# Substitutions in a minibinder against ATP synthase subunit delta

The binder covered a largely helical surface of ATP synthase subunit delta from Gammaproteobacteria, where nonpolar side chains lie among acidic and polar ones. The 68-residue minibinder met this surface mainly with its first two helices. All structures and binding outcomes described here were computed, not measured.

Target sequence: MSEFTTAARPYAKAAFEVAQAESKQAEWSDALQFIDAVVCNDEFAAVIDNPAMGAEAKGDILLSICADKISDTQKNFIKVMAENSRLMLMPEIVVLFEALRAAAENTVEAIATAAYALSDAQVQSMTDALKKKLGCEVTLSTEVDSSLIGGVIIRAGDLVIDGSTKAKIESLTQAVGH

Starting binder sequence: SNSSDDDKIEELFRELRALLRLIKRLASKGEDRRTVRKRFRRVLAVFKRYFNLDEDDIKKMLKIEEEV

Each mutant was built from and compared with the working design, the best binder up to that point. Substitutions always refer to the binder, and target residues are identified as such.

## Helix 2 and the start of helix 1

The first mutant was V43F+R49Q. In helix 2, V43 had grazed target I61, S64 and I65, while R49 had formed a salt bridge with target D60. The mutant showed a large loss of predicted affinity and was discarded. It could not be placed reliably on the target, so its contacts were unknown. Phenylalanine may have been a poor fit for the space that valine occupied, although the loss of charge at 49 was not tested separately.

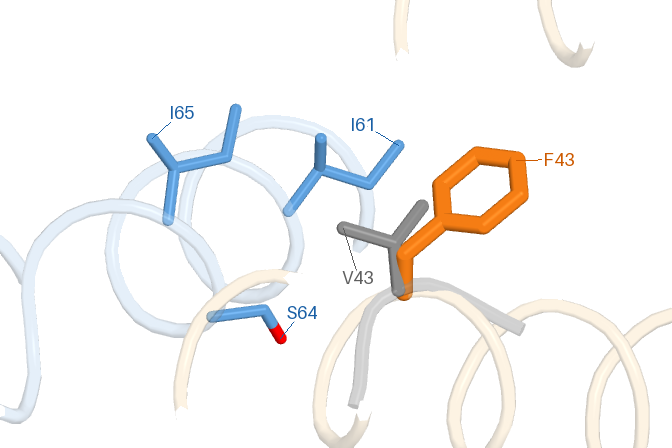
V43F is overlaid on the earlier pose near target I61, S64 and I65, with the old side chain gray, the new one orange and target residues blue. Dashes in these pictures mark polar contacts in a single prediction; the text counts only contacts that most of the models share.

K8Q+E15I altered helix 1, where K8 had made no lasting contact and E15 had rested against target N50 and hydrogen-bonded to it. Predicted binding improved, and this became the working design. Q8 stayed clear of the target, while I15 gave up the hydrogen bond but lay against target N50 and M53. A branched hydrocarbon probably suited the neighboring methionine better than a carboxylate did, though the two substitutions were not separated.

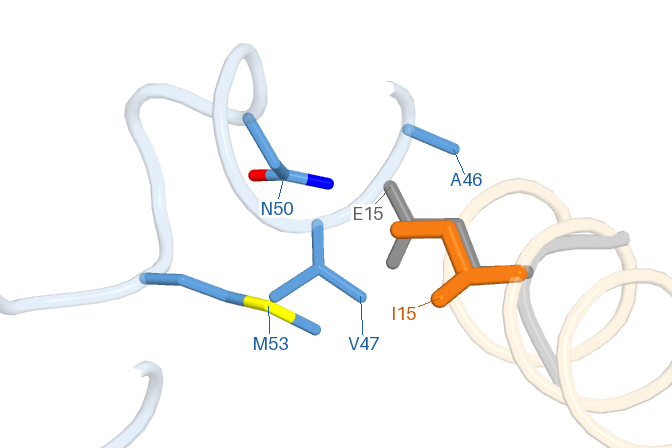
E15I is shown with target A46, V47, N50 and M53.

R39T+R42Q replaced two helix 2 arginines, both salt-bridged to target D68. R39 had also hydrogen-bonded to the backbone of target I65, and R42 to that of target S64. The modelled binding was about the same, and the mutant was not kept. T39 and Q42 only skimmed the target, which suggested that these polar bonds contributed little net stability, perhaps because water competed for them.

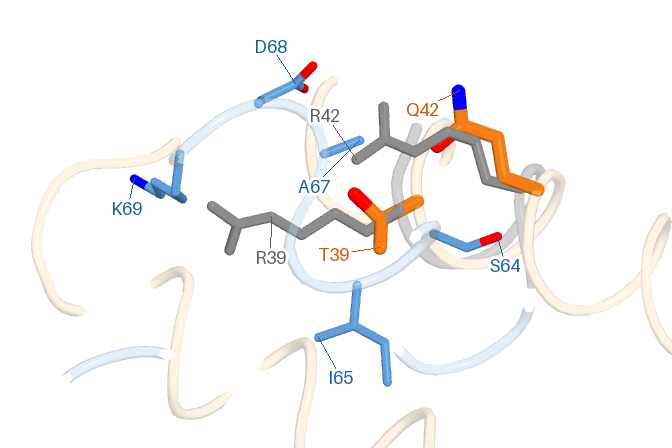
R39T and R42Q are shown with target S64, I65 and D68.

## The middle of the interface and its flanks

In L22F+R39Q, the helix 1 leucine had sat against target N41 and F44, and R39 had engaged target I65 and D68. The pair was expected to weaken the complex greatly and was dropped. F22 met target V38, N41 and E43 instead of F44, and binder R21 lost a salt bridge to target E43. Q39 kept only the backbone hydrogen bond. Since R39 had already been replaced without apparent cost, a poorly fitting ring at 22 was the likelier cause.

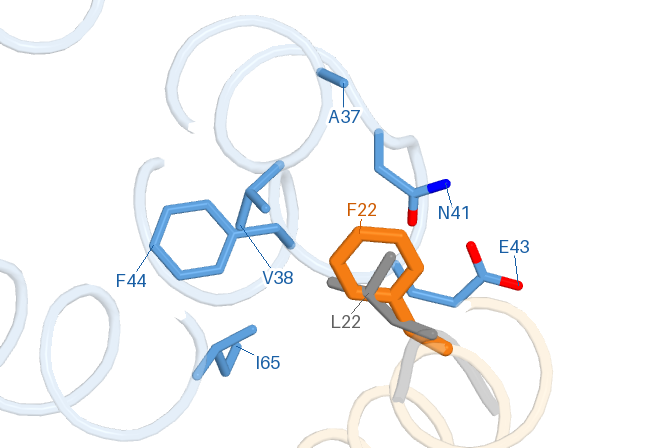
L22F is shown with target V38, N41, E43 and F44.

R42V+F47L removed the arginine's bonds to target S64 and D68, along with a ring that had leaned on target I61. The change sharply decreased predicted affinity and was not retained. V42 still touched target S64, but L47 only brushed target M53 and I61. Leucine may have underfilled the space, or valine, a weak helix former, may have unsettled helix 2.

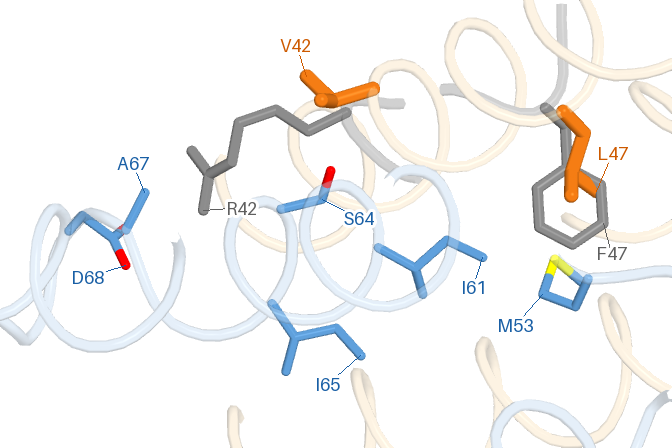
R42V and F47L are shown with target M53, I61, S64 and D68.

N2K+L12F involved N2, which had no steady partner, and L12, which had just reached target M53. Computed affinity was essentially unchanged, so the working design stood. K2 made no contact, and F12 settled more fully against target M53. Extra contact at this rim apparently added little.

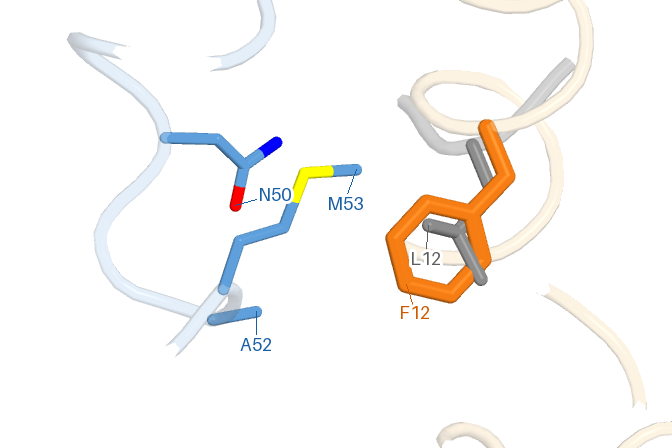
L12F is shown with target N50, A52 and M53.

A18G+R39A shortened A18, which had lain against target E43, and R39, with its bonds to target I65 and D68. The prediction was an improvement, and the mutant became the working design. G18 and A39 made only glancing contact with target E43 and S64, respectively, and binder R25 lost its salt bridge to target E43. The contacts did not explain the gain. Smaller side chains may have let the helices seat more comfortably, but neither substitution was tested alone.

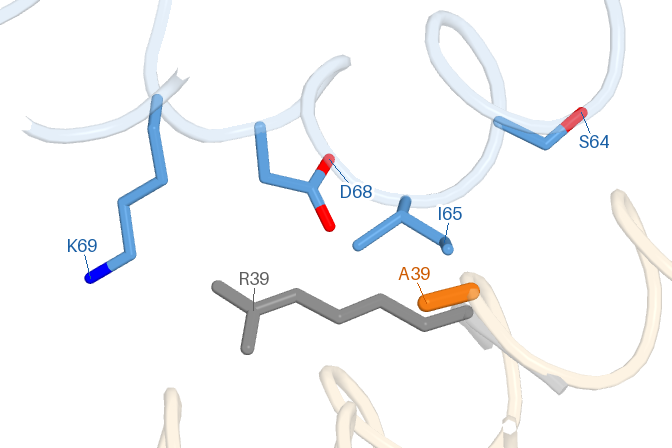
R39A is shown with target S64, I65 and D68.

R25K+F47W changed an arginine that had skimmed target N41 and E43 and a phenylalanine that had covered target M53 and I61. The mutant was predicted to bind no differently and was set aside. K25 grazed target N41, and W47 kept both nonpolar partners, so this site seemed to accept a larger ring without rewarding it.

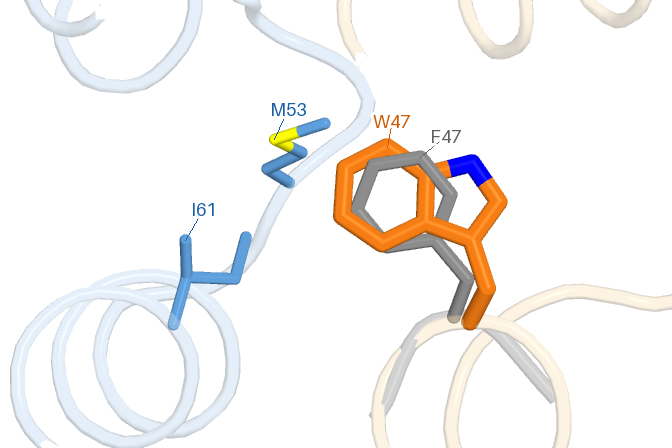
F47W is shown with target M53 and I61.

In I15A+L22K, I15 had contacted target A46, N50 and M53, and L22 had contacted target N41. The complex was expected to be much weaker, and the pair was rejected. A15 touched target A46 and V47 but no longer N50 or M53, while K22 lay against target E43. Binder I23 and L26 lost contact with target I65 and F34, respectively. Removing two branched nonpolar side chains probably disturbed the seating of helix 1.

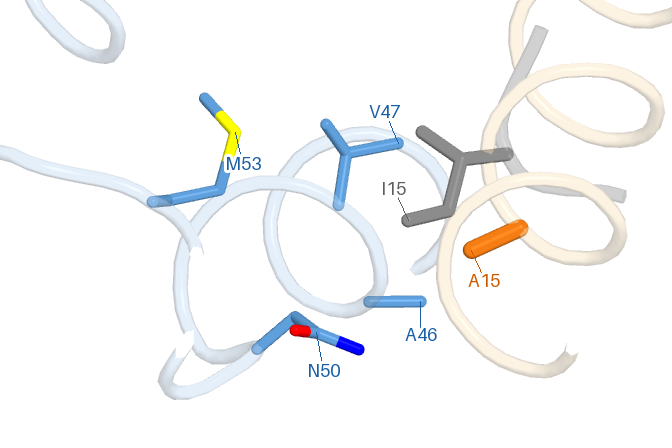
I15A is shown with target A46, V47, N50 and M53.

## The edges of the site and helix 3

R49K+I58K combined the salt-bridge partner of target D60 with a helix 3 residue that had been out of contact. Predicted affinity did not change appreciably, and neither substitution was kept. K49 preserved the bridge, as expected of another long cation, and K58 remained off the interface.

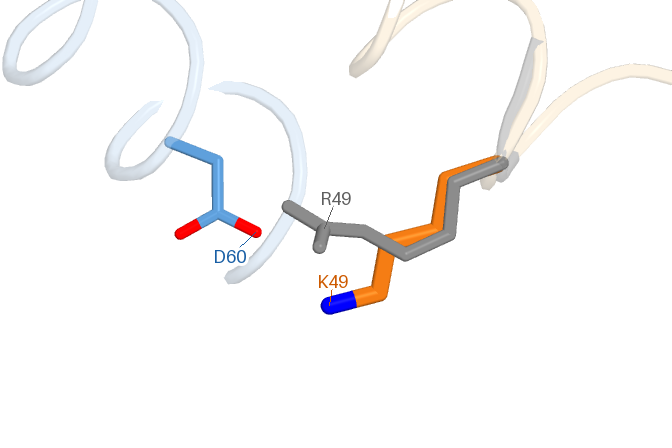
R49K is shown with target D60.

N2K+L62E altered the N-terminal loop and helix 3, at positions that had lacked steady target contacts. The mutant was level with the working design in modelled affinity and was not adopted. Neither new charge found a partner, which probably explained the indifference.

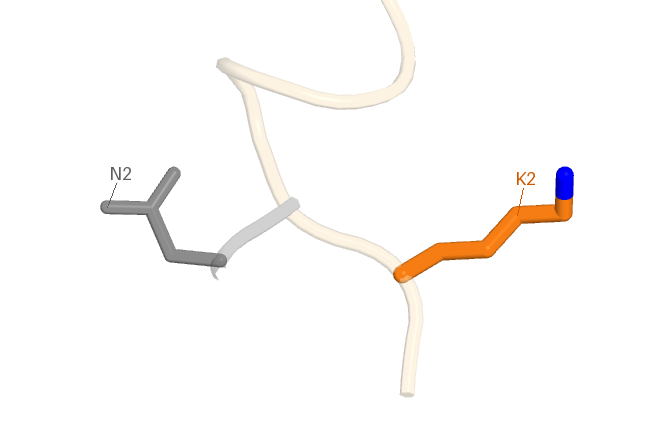
N2K is shown with the old binder overlaid on the new pose and no target residue close enough to draw.

L26F+F47Y replaced a leucine that had rested on target F34 and V38 and the ring over target M53 and I61. The computed result was no change, and the working design was retained. F26 extended its contacts to target A37 and N41, whereas Y47 touched its partners only lightly. Either both were tolerated, or a gain at one offset a loss at the other.

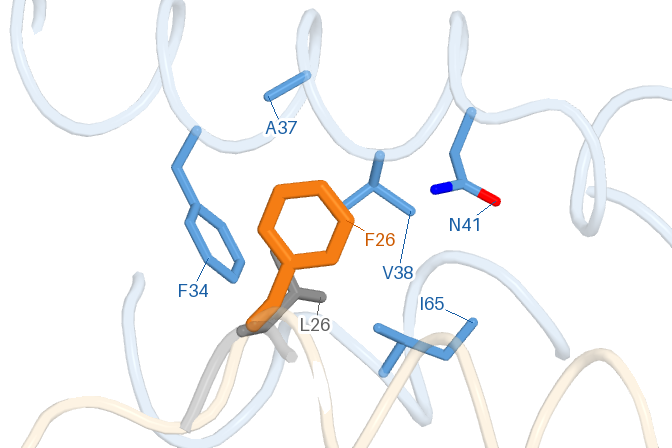
L26F is shown with target F34, A37, V38 and N41.

S28P+R49K changed S28, which had no lasting contact, and R49, bridged to target D60. The mutant was predicted to bind about as well and was not carried forward. P28 grazed target K69, and K49 again held the bridge. Proline may have been tolerated because it fell near the end of helix 1.

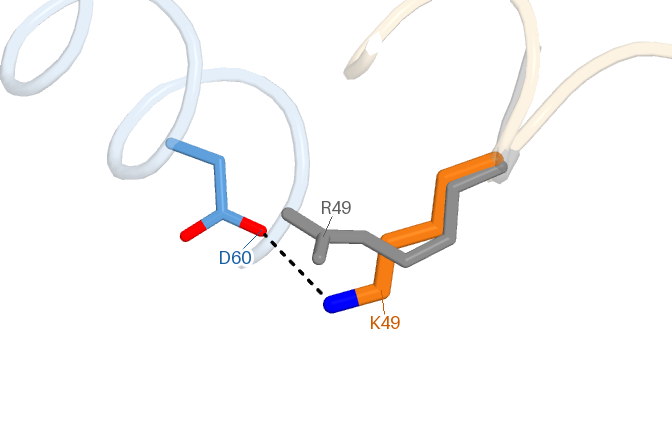
R49K is shown beside target D60.

E31D+R49Y involved two salt bridges, from E31 in a loop to target K69 and from R49 to target D60. The pair was expected to leave the complex much as it was and was not kept. D31 maintained its bridge, but Y49 lost steady contact. The bridge at 49 therefore seemed dispensable, pointing to V43F as the likelier cause of the first mutant's predicted loss.

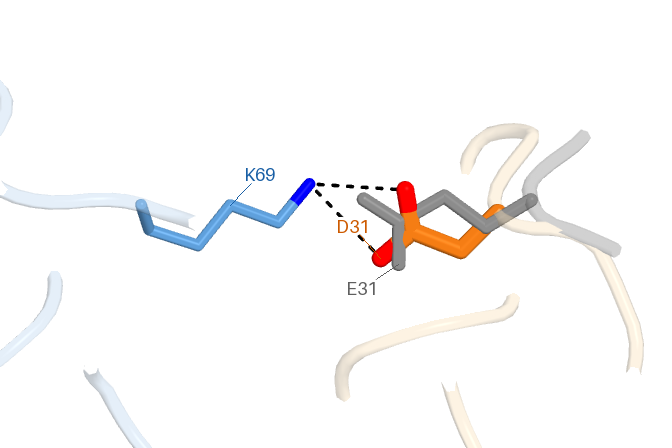
E31D is shown with target K69.

## The nonpolar face and the adjoining loop

I15F+L22Y placed rings where I15 had met target A46, N50 and M53 and L22 had met target N41. Predicted affinity fell steeply, and the mutant was discarded. F15 lay instead against target E43, F44 and V47, and Y22 hydrogen-bonded to the backbone of target A37 and V38. Binder L19, R21 and L26 each lost a contact, suggesting that the added bulk displaced helix 1.

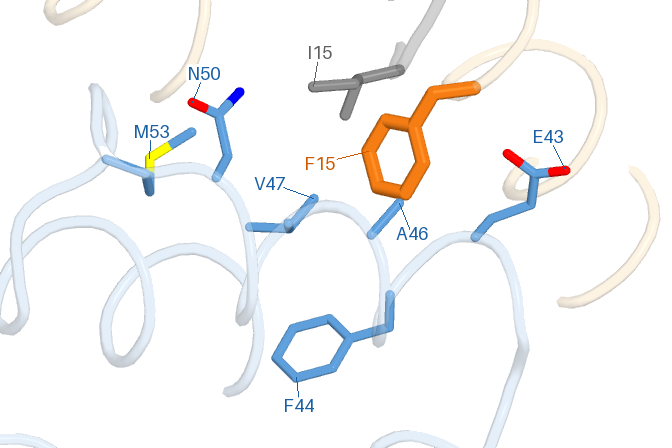
I15F is shown with target E43, F44, V47, N50 and M53.

In A39F+V43A, A39 had brushed target S64, and V43 had brushed target I61, S64 and I65. This mutant showed a large loss of modelled affinity and was dropped. F39 leaned on target D68, A43 only grazed target S64, and binder I23 lost target I65. A ring was an unpromising neighbor for a carboxylate, and alanine may have left a gap. Considered with V43F, this hinted that valine's size mattered despite its light contacts.

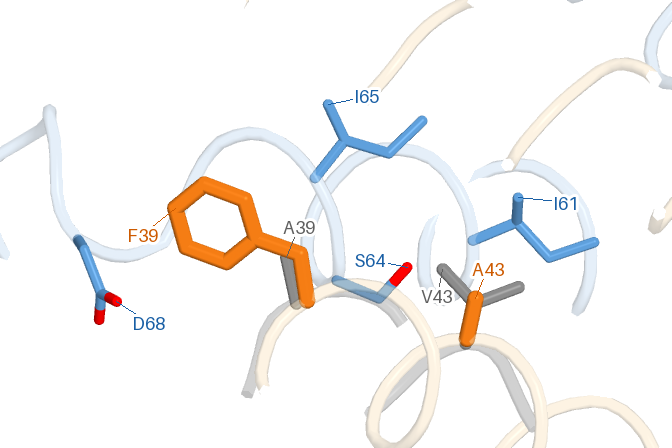
V43A and A39F are shown with target I61, S64, I65 and D68.

I23V+E31L changed I23, which had sat against target I65, and E31, salt-bridged to target K69. The prediction was a regression, though a less severe one, and the pair was not kept. V23 still reached target I65, L31 touched target K69 without pairing its charge, and binder L26 lost target V38. Either the missing bridge or thinner nonpolar packing could have been responsible.

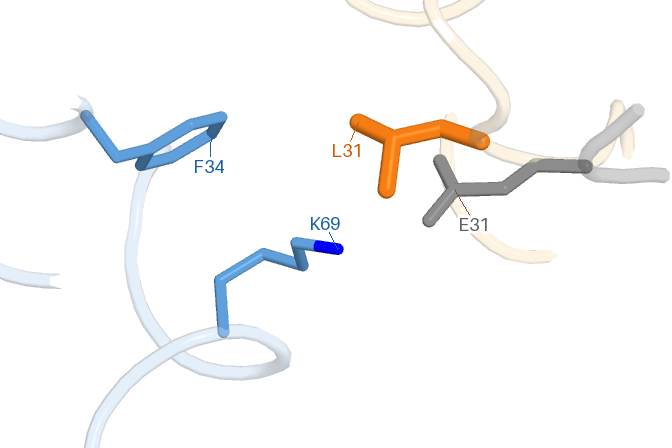
E31L is shown with target F34 and K69.

## What the target wants from a binder

The best design carried K8Q+E15I+A18G+R39A. It had a confidently modelled interface and was predicted to bind better than the starting binder.

Final binder sequence: SNSSDDDQIEELFRILRGLLRLIKRLASKGEDRRTVRKAFRRVLAVFKRYFNLDEDDIKKMLKIEEEV

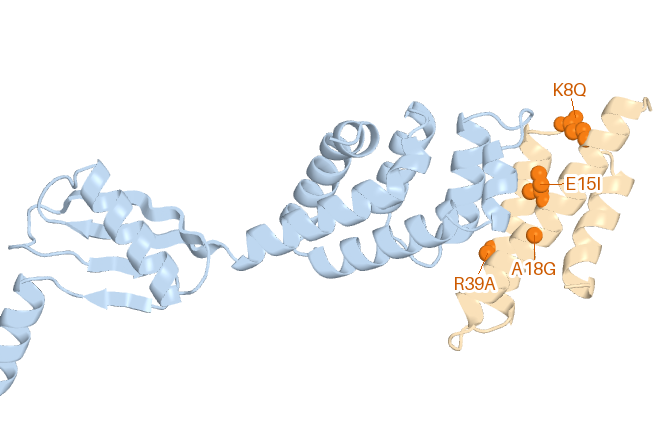
The final complex is shown with the target pale blue, the binder pale orange and the side chains that differ from the start as orange spheres.

The predictions favored medium-sized aliphatic side chains along helix 1: I15 against target A46, N50 and M53, L19 against target F44 and V47, L22 by target N41, and I23 against target I65. Position 26, over target F34 and V38, accepted leucine or phenylalanine. On helix 2, they favored valine at 43 and an aromatic ring at 47, over target M53 and I61. Binder V46, Y50 and F51 completed this face but, like L19, were never varied.

Small residues at 18 and 39 were favored together. Salt bridges from 42 and 49 appeared optional, whereas an acid at 31, facing target K69, may be worth keeping. Because substitutions came in pairs, these assignments remain inferences. The predictions argued most consistently against putting a ring or charge at 22 and against enlarging or shrinking the side chains at 15 and 43.